Engineer: The target is a bacterial DUF3303 domain-containing protein: MYFMNICTWSPEDEKEVEKRRANWKWPKGVNVICEFIDLQGCRAINVIEADASGLIASRKSWIDVMLFETFPVHPFGASKDLLKK

The starting binder is an antibody Fv: VH: EVQLVESGGGLVQPGGSLRLSCAASGFTFSDYDMNWVRQAPGKGLEWVGEIRNKANSYTTHYAESVKGRFTISRDDSKNSLYLQMNSLKTEDTAVYYCARVKGFSTPFQPAHYIFDPWGQGTTVTVSS VL: DIVMTQTPLSLSVTPGQPASISCKSSQSLEDDDGFLHLNWVLQKPGQSPQRLIYEGSYLASGVPDRFSGSGSGTDFTLKISRVEAEDVGVYYCMQGLSLPTFGQGTKLEIK

This is the structural model for those sequences.
């Protein structure tokens, strides 16, 4: 299942987030489709393919700095796969 | 720099009242849940209570040992946390720390209890 | 209330030697989403407490990698691979699954 994540942090944590992200690796079982930073700061956006356990594992080390908004998504024009008999 | 500074400690008789303050700087105070933790002389840390942030409607919770006697409040416009202590007992003698819960707290993503920073503490002595 | 029990309550270590501190909780600290609500806090002599480890095993910023946290469910361990003089202080485990409670503390001293 695909998830979009919008990740927000406080200005006080900007340098810590940058440093931590440089040394952090996505958990096994998480397929990263895309990953973007907000050029105005304090936000990142990604789309991943994962199950619930992979999604939770992706968040554990970040709970002290990040607010997550997460919702399920599917590739545009591919909804027939969800409607299979 | 993120900083918390407590004040208002002192000597008070049993049955008396005292109001502690905690001044915050270096962060957006209204985004964070705040806590009081105390430490009696020569003893360990004891959680006293919390006040949650604006997004969580400033709800409060207290340790059973202080419930009904202590009231936590905050004024986000002054970046300040308060502890009103009434009906003080000798067992309330302690250093009182304010502590920030590190991480955003919302009704959909409650913050985990991770205290950072802690203030330097202010000493309350309750004796005859 | 969730009771947190630390052992030992006091520990004297030769510099450069390892140290290990145990913390046990009266019930599991794992929530339904798989988060572990265990923290380690250090209070150095004459100082206020400071965070050390969150989520059972993640080091706070600025904490040296000679510190490590492990454990699950109800049994948790803090280890220091090589104790240094700056590590002296009282170590507390703390649960945050419910309203917070602390262990009794473990005083670490240098021999």
């Amino acid at each position: 299942m695909y998830f979009m994540n919008i990740c927000t942090w406080s200005p006080e944590d900007e340098k810590e987030v940058e440093k931590r992200r440089a040394n952090w690796k996505w958990p096994k079982g998480v397929n990263v489709i895309c990953e973007f930073i907000d050029l105005q700061g304090c936000r990142a956006i990604n789309v991943i393919e994962a199950d619930a356990s992979g999604l939770i594992a992706s968040r554990k080390s970040w709970i002290d700095v990040m607010l997550f908004e997460t919702f399920p998504v599917h590739p545009f024009g591919a909804s027939k796969d969800l409607l299979k008999k | 720099e993120v900083q918390l500074v407590e004040s208002g400690g002192g000597l008070v008789q049993p049955g008396g009242s005292l109001r502690l303050s905690c001044a915050a700087s270096g962060f957006t105070f209204s985004d964070y849940d705040m806590n009081w933790v105390r430490q009696a002389p020569g003893k360990g840390l004891e959680w006293v209570g919390e006040i949650r942030n604006k997004a969580n409607s400033y709800t409060t919770h207290y340790a059973e040992s202080v419930k009904g006697r202590f009231t936590i409040s905050r004024d986000d416009s002054k970046n300040s946390l308060y502890l009103q202590m009434n009906s003080l007992k000798t067992e309330d003698t302690a250093v009182y720390y304010c502590a920030r819960v590190k991480g955003f707290s919302t009704p959909f993503q409650p913050a985990h209890y991770i205290f950072d920073p802690w203030g330097q503490g202010t000493t309350v002595t309750v004796s005859s | 209330d969730i009771v947190m029990t630390q052992t030992p309550l006091s520990l004297s270590v030769t510099p450069g030697q390892p140290a290990s501190i145990s913390c046990k909780s009266s019930q599991s600290l794992e929530d339904d989403d798989g988060f572990l609500h265990l923290n380690w806090v250090l209070q150095k002599p004459g100082q206020s407490p400071q965070r050390l480890i969150y989520e059972g095993s993640y080091l706070a910023s600025g904490v040296p990698d000679r510190f490590s946290g492990s454990g699950s469910g109800t049994d948790f361990t803090l280890k220091i691979s090589r104790v240094e003089a700056e590590d002296v202080g009282v170590y507390y485990c703390m649960q945050g699954l419910s309203l917070p409670t602390f262990g009794q503390g473990t005083k670490l001293e240098i021999k």

Where does it sit?

Analyst: On a site combining helical residues, including Glu12, Asp13, Glu16, Arg20, Lys60 and Ile63, with the Asp64 loop and the strand at Leu67 and Phe68. Binder residues carry HC or LC for heavy or light chain, numbered sequentially along each; unmarked residues are the target's. None of these binders has been made or tested, so structures and outcomes alike are predictions.

Engineer: The reference is the best design so far, initially the start. With HC K102Y and F104L in CDR-H3, plus LC Y58Q in CDR-L2, is binding stronger or weaker?

Analyst: Much weaker, by prediction. In the reference, HC Lys102 pairs with Asp13, HC Phe104 touches Trp9, Ser10 and Leu67, and LC Tyr58 lies against Lys60 and Ser61. The variant has no reliable placement, and no single edit can be blamed.

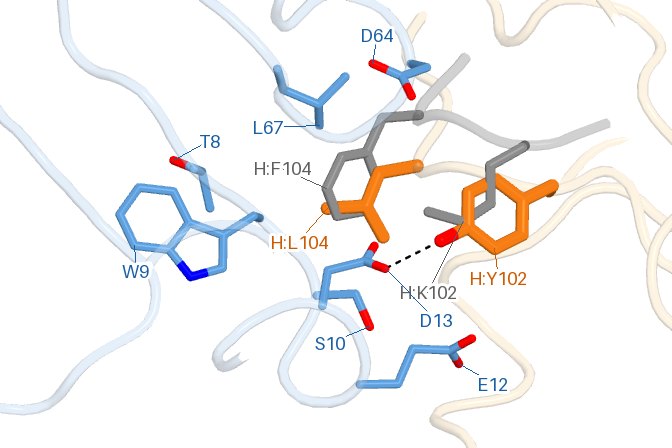
HC F104L and K102Y near Trp9, Asp13, Asp64 and Leu67, with old side chains gray, new ones orange and target residues blue. Each close-up shows one of several predicted models, with close polar atoms joined by dashes; the discussion ignores those that don't recur across predictions.

Engineer: Is HC T106F, in CDR-H3, a gain-of-affinity edit?

Analyst: No, it reduces predicted affinity. HC Thr106 rests on Leu67. A large ring may not fit there, though the variant's position is too uncertain to tell.

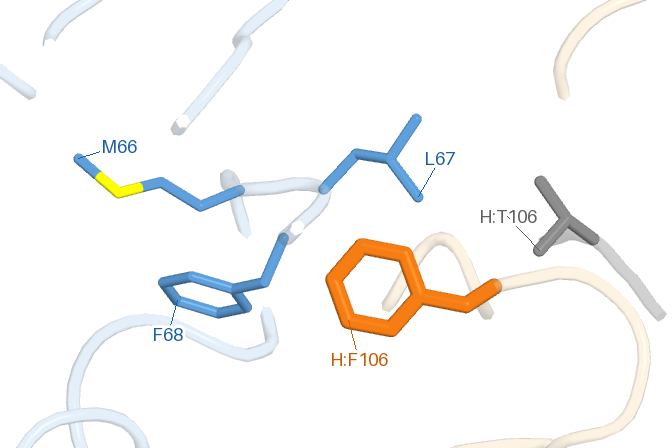
HC T106F laid onto the reference pose, near Met66, Leu67 and Phe68.

Engineer: Would HC Q109Y and I114N in CDR-H3, with LC G34D in CDR-L1, be preferred?

Analyst: No, the reference is predicted to bind far better. There, HC Gln109 hydrogen-bonds to the Met66 and Phe68 backbone, HC Ile114 contacts Ile63 and Asp64, and the LC Gly34 backbone bonds to Lys60. This round yields no dependable complex, and the edits' effects cannot be separated.

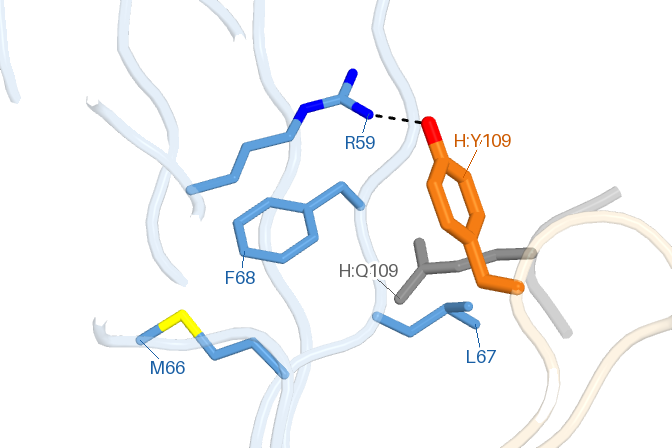
HC Q109Y near Arg59, Met66, Leu67 and Phe68.

Engineer: Is HC I114R alone expected to keep, gain or lose binding?

Analyst: It is expected to lose a great deal. Arginine's length and charge may be hard to accommodate where isoleucine meets Ile63 and Asp64, despite the nearby acid. Its own contacts are unresolved.

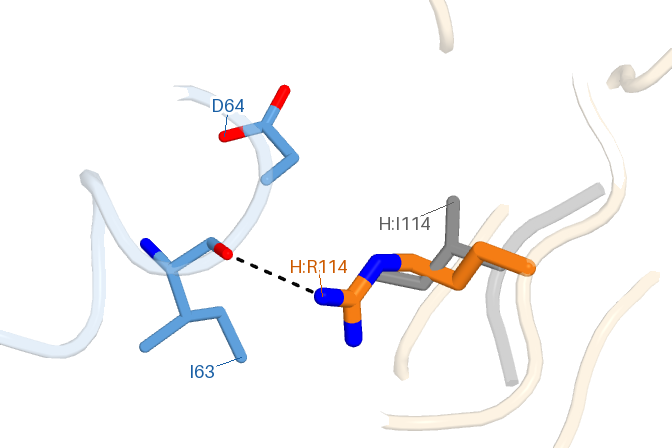
HC I114R beside Ile63 and Asp64.

Engineer: Does HC F104P, with LC D32E and F35Y in CDR-L1, improve recognition?

Analyst: Yes, predicted recognition improves, and all three edits enter the reference. HC Pro104 keeps Leu67 but trades Trp9 and Ser10 for Val65 and Met66, while HC Gly103 loses its backbone bond to Asp64. LC Tyr35 covers Ile56, Lys60 and Ile63 as phenylalanine does, and LC position 32 has no lasting contact either way. Proline may stiffen the loop, but the credit belongs to the set.

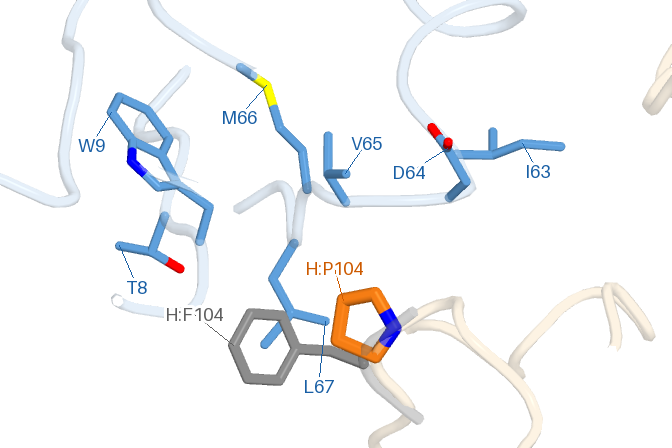
HC F104P near Trp9, Val65, Met66 and Leu67.

Engineer: Does HC H112P, in CDR-H3, make a stronger or weaker binder?

Analyst: Weaker, as modelled. Both side chains touch Ile63. HC Lys102 gains a salt bridge to Glu12 and HC Gly103 regains its Asp64 bond, but HC Lys102 loses its bond to the Asp64 backbone and HC Pro104 leaves Val65 and Met66. The losses may outweigh the gains.

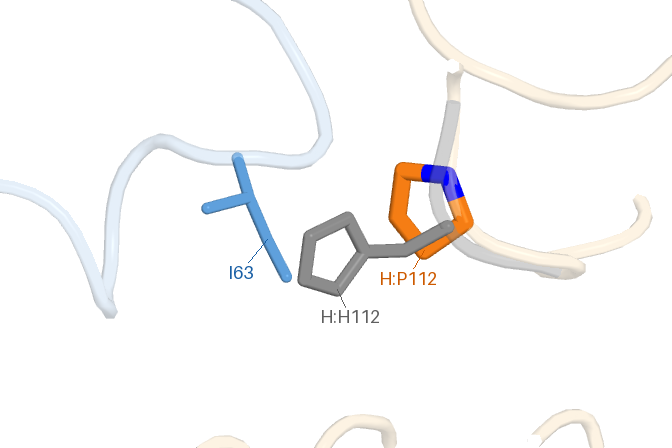
HC H112P beside Ile63.

Engineer: Does LC G56A, in CDR-L2, raise affinity?

Analyst: No, computed affinity falls. Neither residue holds a target contact. HC Pro104 loses Val65 and LC Arg51 moves away from the like-charged Arg20, which leaves the result without a clear explanation.

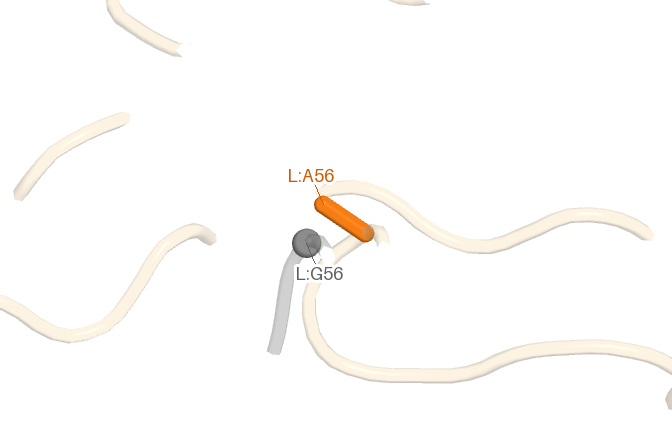
LC G56A, with no target residue near enough to draw.

Engineer: Would HC G103N, in CDR-H3, be preferred over the reference?

Analyst: No, neither is predicted to bind better, so the reference stays. Glycine only grazes Ile63 and Asp64, whereas asparagine leans on Ile63 and hydrogen-bonds to its backbone. HC Lys102 exchanges its Asp64 backbone bond for a Glu12 salt bridge, and HC Pro104 loses Val65, so the changes may cancel.

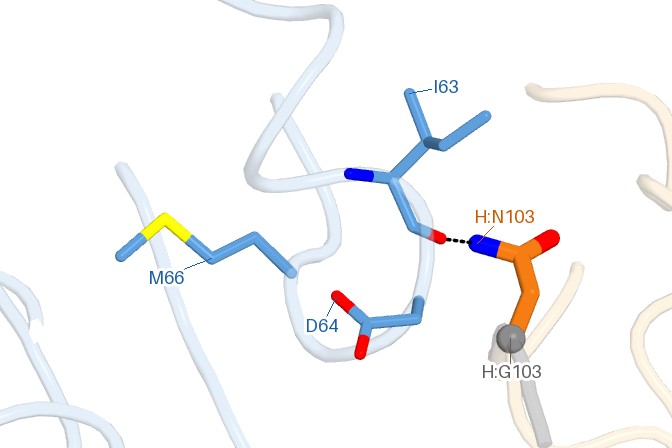
HC G103N near Ile63, Asp64 and Met66.

Engineer: Should LC D33G, in CDR-L1, keep, gain or lose binding?

Analyst: It is expected to keep it, and is not carried forward. Either residue merely brushes Ile56. HC Pro104 also lifts off Val65, Met66 and Leu67, suggesting that this packing contributes little.

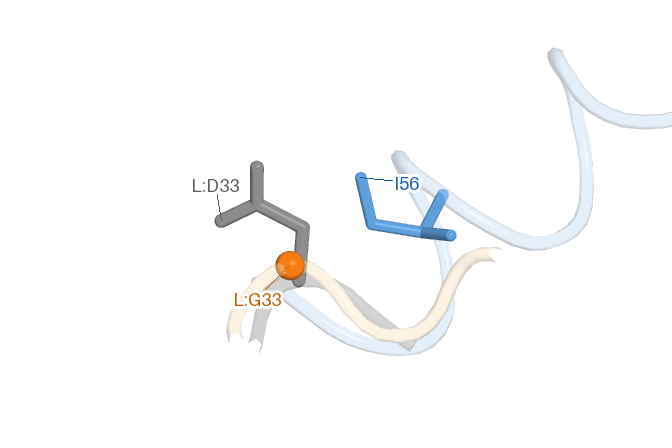
LC D33G near Ile56.

Engineer: Do HC Q109Y and I114R with LC Y35L improve recognition?

Analyst: No, predicted recognition worsens sharply, and the binder shifts. HC Tyr109 meets Arg59 and Ile63 instead of the Met66 and Phe68 backbone, LC Leu35 loses Ile56 and Ile63, and HC Arg100 loses its salt bridge to Glu12. New salt bridges, including HC Arg114 to Asp64, apparently cannot compensate.

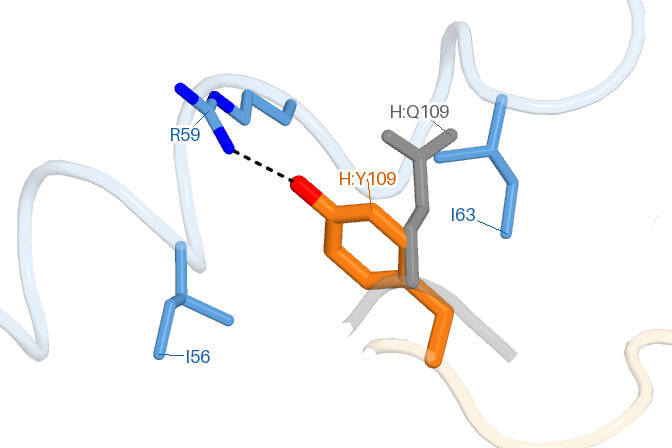
HC Q109Y near Ile56, Arg59 and Ile63, with the old binder laid onto the new pose.

Engineer: Is the LC Y35R variant a stronger or weaker binder?

Analyst: Far weaker in the prediction. Tyrosine spans Ile56, Lys60 and Ile63, while the variant finds no convincing pose. A patch of hydrophobic and positive side chains probably suits an aromatic ring better than another positive charge.

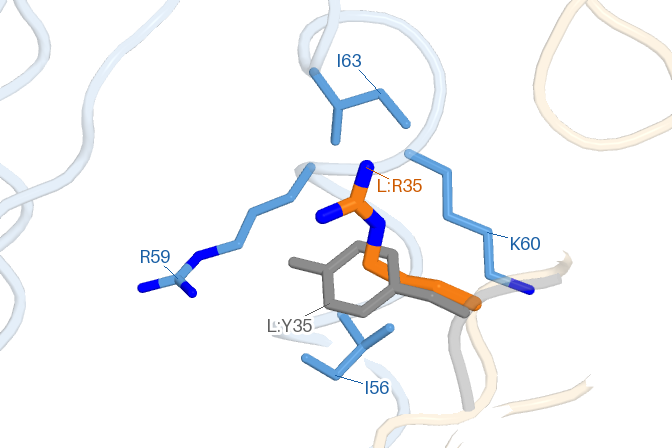
LC Y35R laid onto the reference pose, near Ile56, Arg59, Lys60 and Ile63.

Engineer: Is HC Y32K, in CDR-H1, a gain-of-affinity edit?

Analyst: Yes, predicted affinity improves, and this becomes the reference. Tyrosine only skims Ser10, Glu12 and Asp13; lysine hydrogen-bonds to Ser10 and forms a salt bridge with Glu12. HC Phe27 also settles on Glu12 and HC Lys102 pairs with Glu16, though some contacts around Ile63 and Asp64 go. Matching this acidic patch with positive charge probably explains the gain.

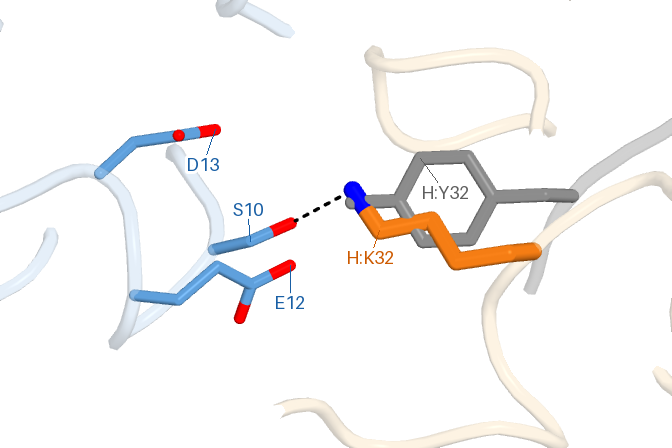
HC Y32K near Ser10, Glu12 and Asp13.

Engineer: Would HC F27S, in the same loop, be preferred?

Analyst: No, the reference is modelled to bind better. Serine hardly reaches Glu12, where the ring rests, and HC Pro104 loses Met66. Bulk here may support the neighbouring charge pairs.

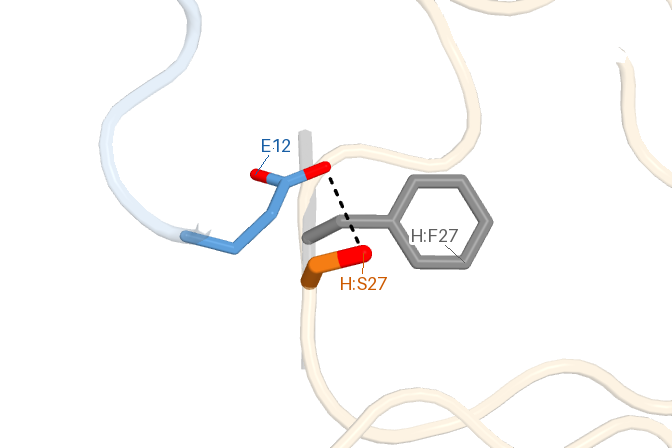
HC F27S beside Glu12.

Engineer: On the current reference, is HC H112P expected to keep, gain or lose binding?

Analyst: It is expected to gain, and it is carried forward. Proline retains histidine's contact with Ile63, LC Glu55 now reaches Ile63 too, and HC Pro104 loses Met66. The contacts do not clearly explain the reversal, but the two backgrounds differ only by HC Y32K, so the benefit appears to depend on that edit.

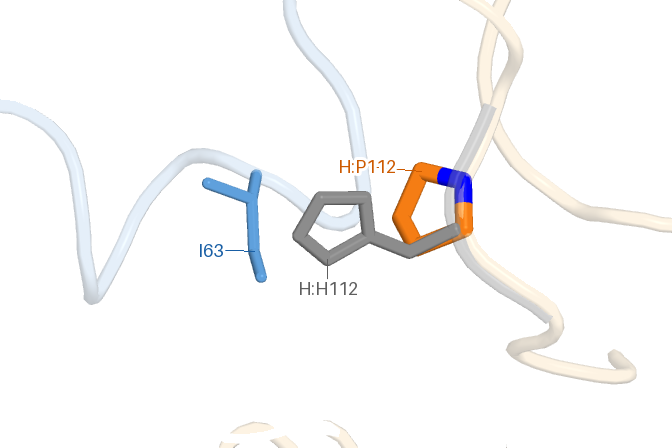
HC H112P next to Ile63.

Engineer: Does HC Q109G improve recognition?

Analyst: No, predicted recognition is far worse. Glycine has no side chain to bond with the Met66 and Phe68 backbone or lie against Leu67, and the variant cannot be placed reliably. This isolated edit suggests that glutamine is an anchor.

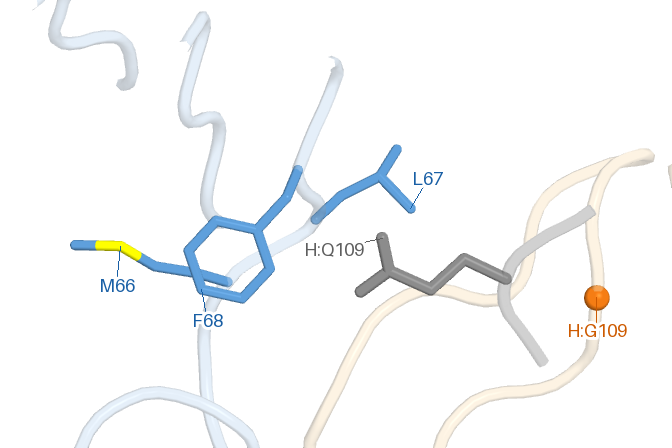
HC Q109G laid onto the reference pose, near Met66, Leu67 and Phe68.

Engineer: With HC Q109Y and I114L plus LC G56A, is binding stronger or weaker?

Analyst: Much weaker, as computed. HC Tyr109 lies along Leu67, Phe68 and Glu69 without glutamine's hydrogen bonds. HC Leu114 keeps the Asp64 contact, LC Ala56 stays off the target, and LC Arg51 loses a salt bridge to Glu16. The missing backbone bonds are a plausible cause, though this round does not isolate them.

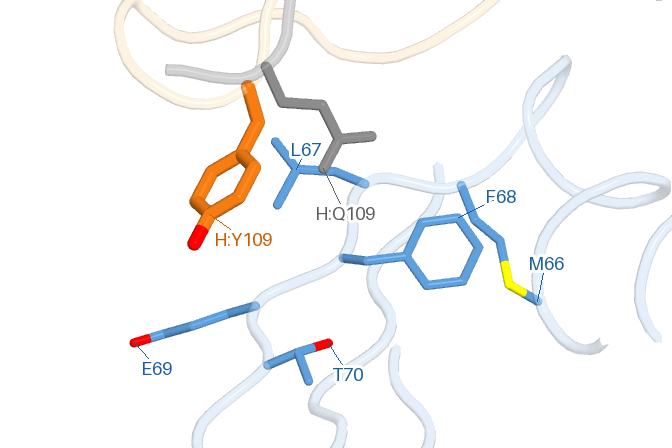
HC Q109Y near Met66, Leu67, Phe68 and Glu69.

Engineer: Does LC Y58F raise affinity?

Analyst: No, predicted affinity is about unchanged, and the reference stands. Both rings lie against Lys60 and Ser61, so the hydroxyl seems dispensable.

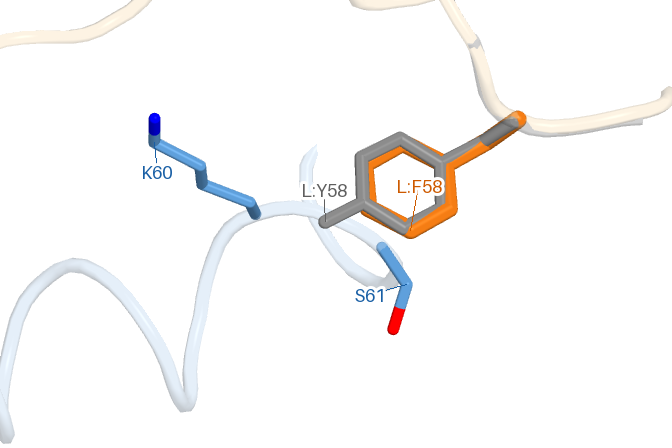
LC Y58F beside Lys60 and Ser61.

Engineer: Would LC Y54N, in the framework, be preferred?

Analyst: No, the reference is predicted to bind far better. Tyrosine hydrogen-bonds to Arg20, Asp64 and the Ser61 backbone, while asparagine, probably too short, holds no contact. HC Val2, HC Phe27 and HC Lys32 also lose their interactions with Glu12, and added packing elsewhere does not appear to make up for it.

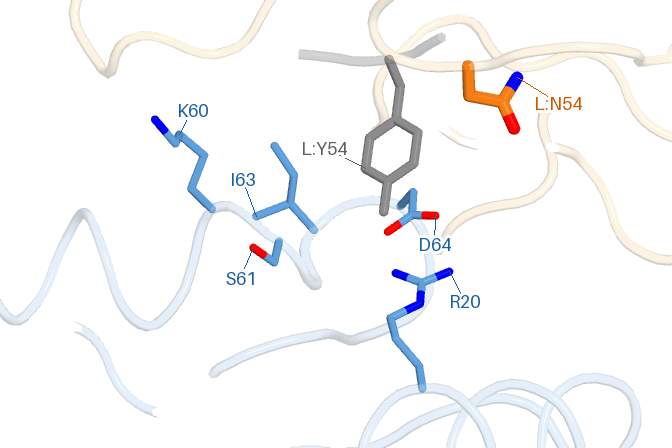
LC Y54N near Arg20, Ser61 and Asp64.

Engineer: Which design is best overall?

Analyst: The one carrying HC Y32K, F104P and H112P with LC D32E and F35Y. It is predicted to bind far better than the start, with a confidently modelled interface: VH: EVQLVESGGGLVQPGGSLRLSCAASGFTFSDKDMNWVRQAPGKGLEWVGEIRNKANSYTTHYAESVKGRFTISRDDSKNSLYLQMNSLKTEDTAVYYCARVKGPSTPFQPAPYIFDPWGQGTTVTVSS VL: DIVMTQTPLSLSVTPGQPASISCKSSQSLEDEDGYLHLNWVLQKPGQSPQRLIYEGSYLASGVPDRFSGSGSGTDFTLKISRVEAEDVGVYYCMQGLSLPTFGQGTKLEIK

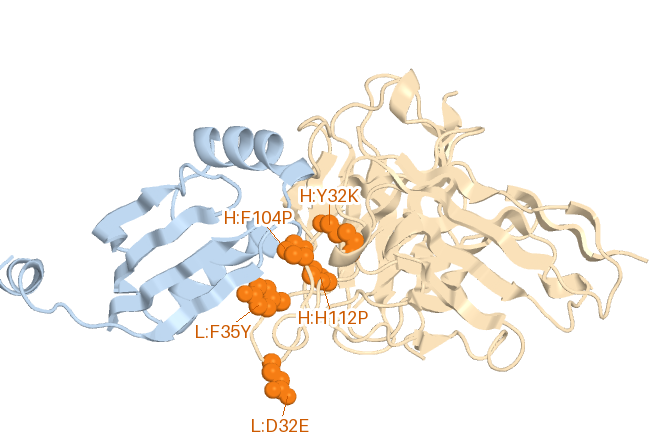
The final complex, with the target pale blue, the binder pale orange and side chains that differ from the start as orange spheres.

Engineer: What does this target want from a binder?

Analyst: The predictions favor positive side chains facing Glu12, Asp13 and Glu16, supplied by HC Lys32, HC Arg100, HC Lys102 and LC Arg51, with the HC Phe27 ring alongside. They favor two hydrogen-bonding anchors: HC Gln109 on the Met66 and Phe68 backbone, and LC Tyr54 among Arg20, Ser61 and Asp64. Around Lys60 they favor aromatic rings at LC positions 35 and 58, and beside Asp64 the uncharged HC Ile114. Proline at HC position 112 suits Ile63, but is favored only with HC Lys32 present.

They argue against arginine at LC position 35 or HC position 114, a bulky ring in place of HC Thr106, alanine in place of LC Gly56, and shortening either anchor. Extra contacts alone do not ensure better predicted binding, especially when existing ones are given up.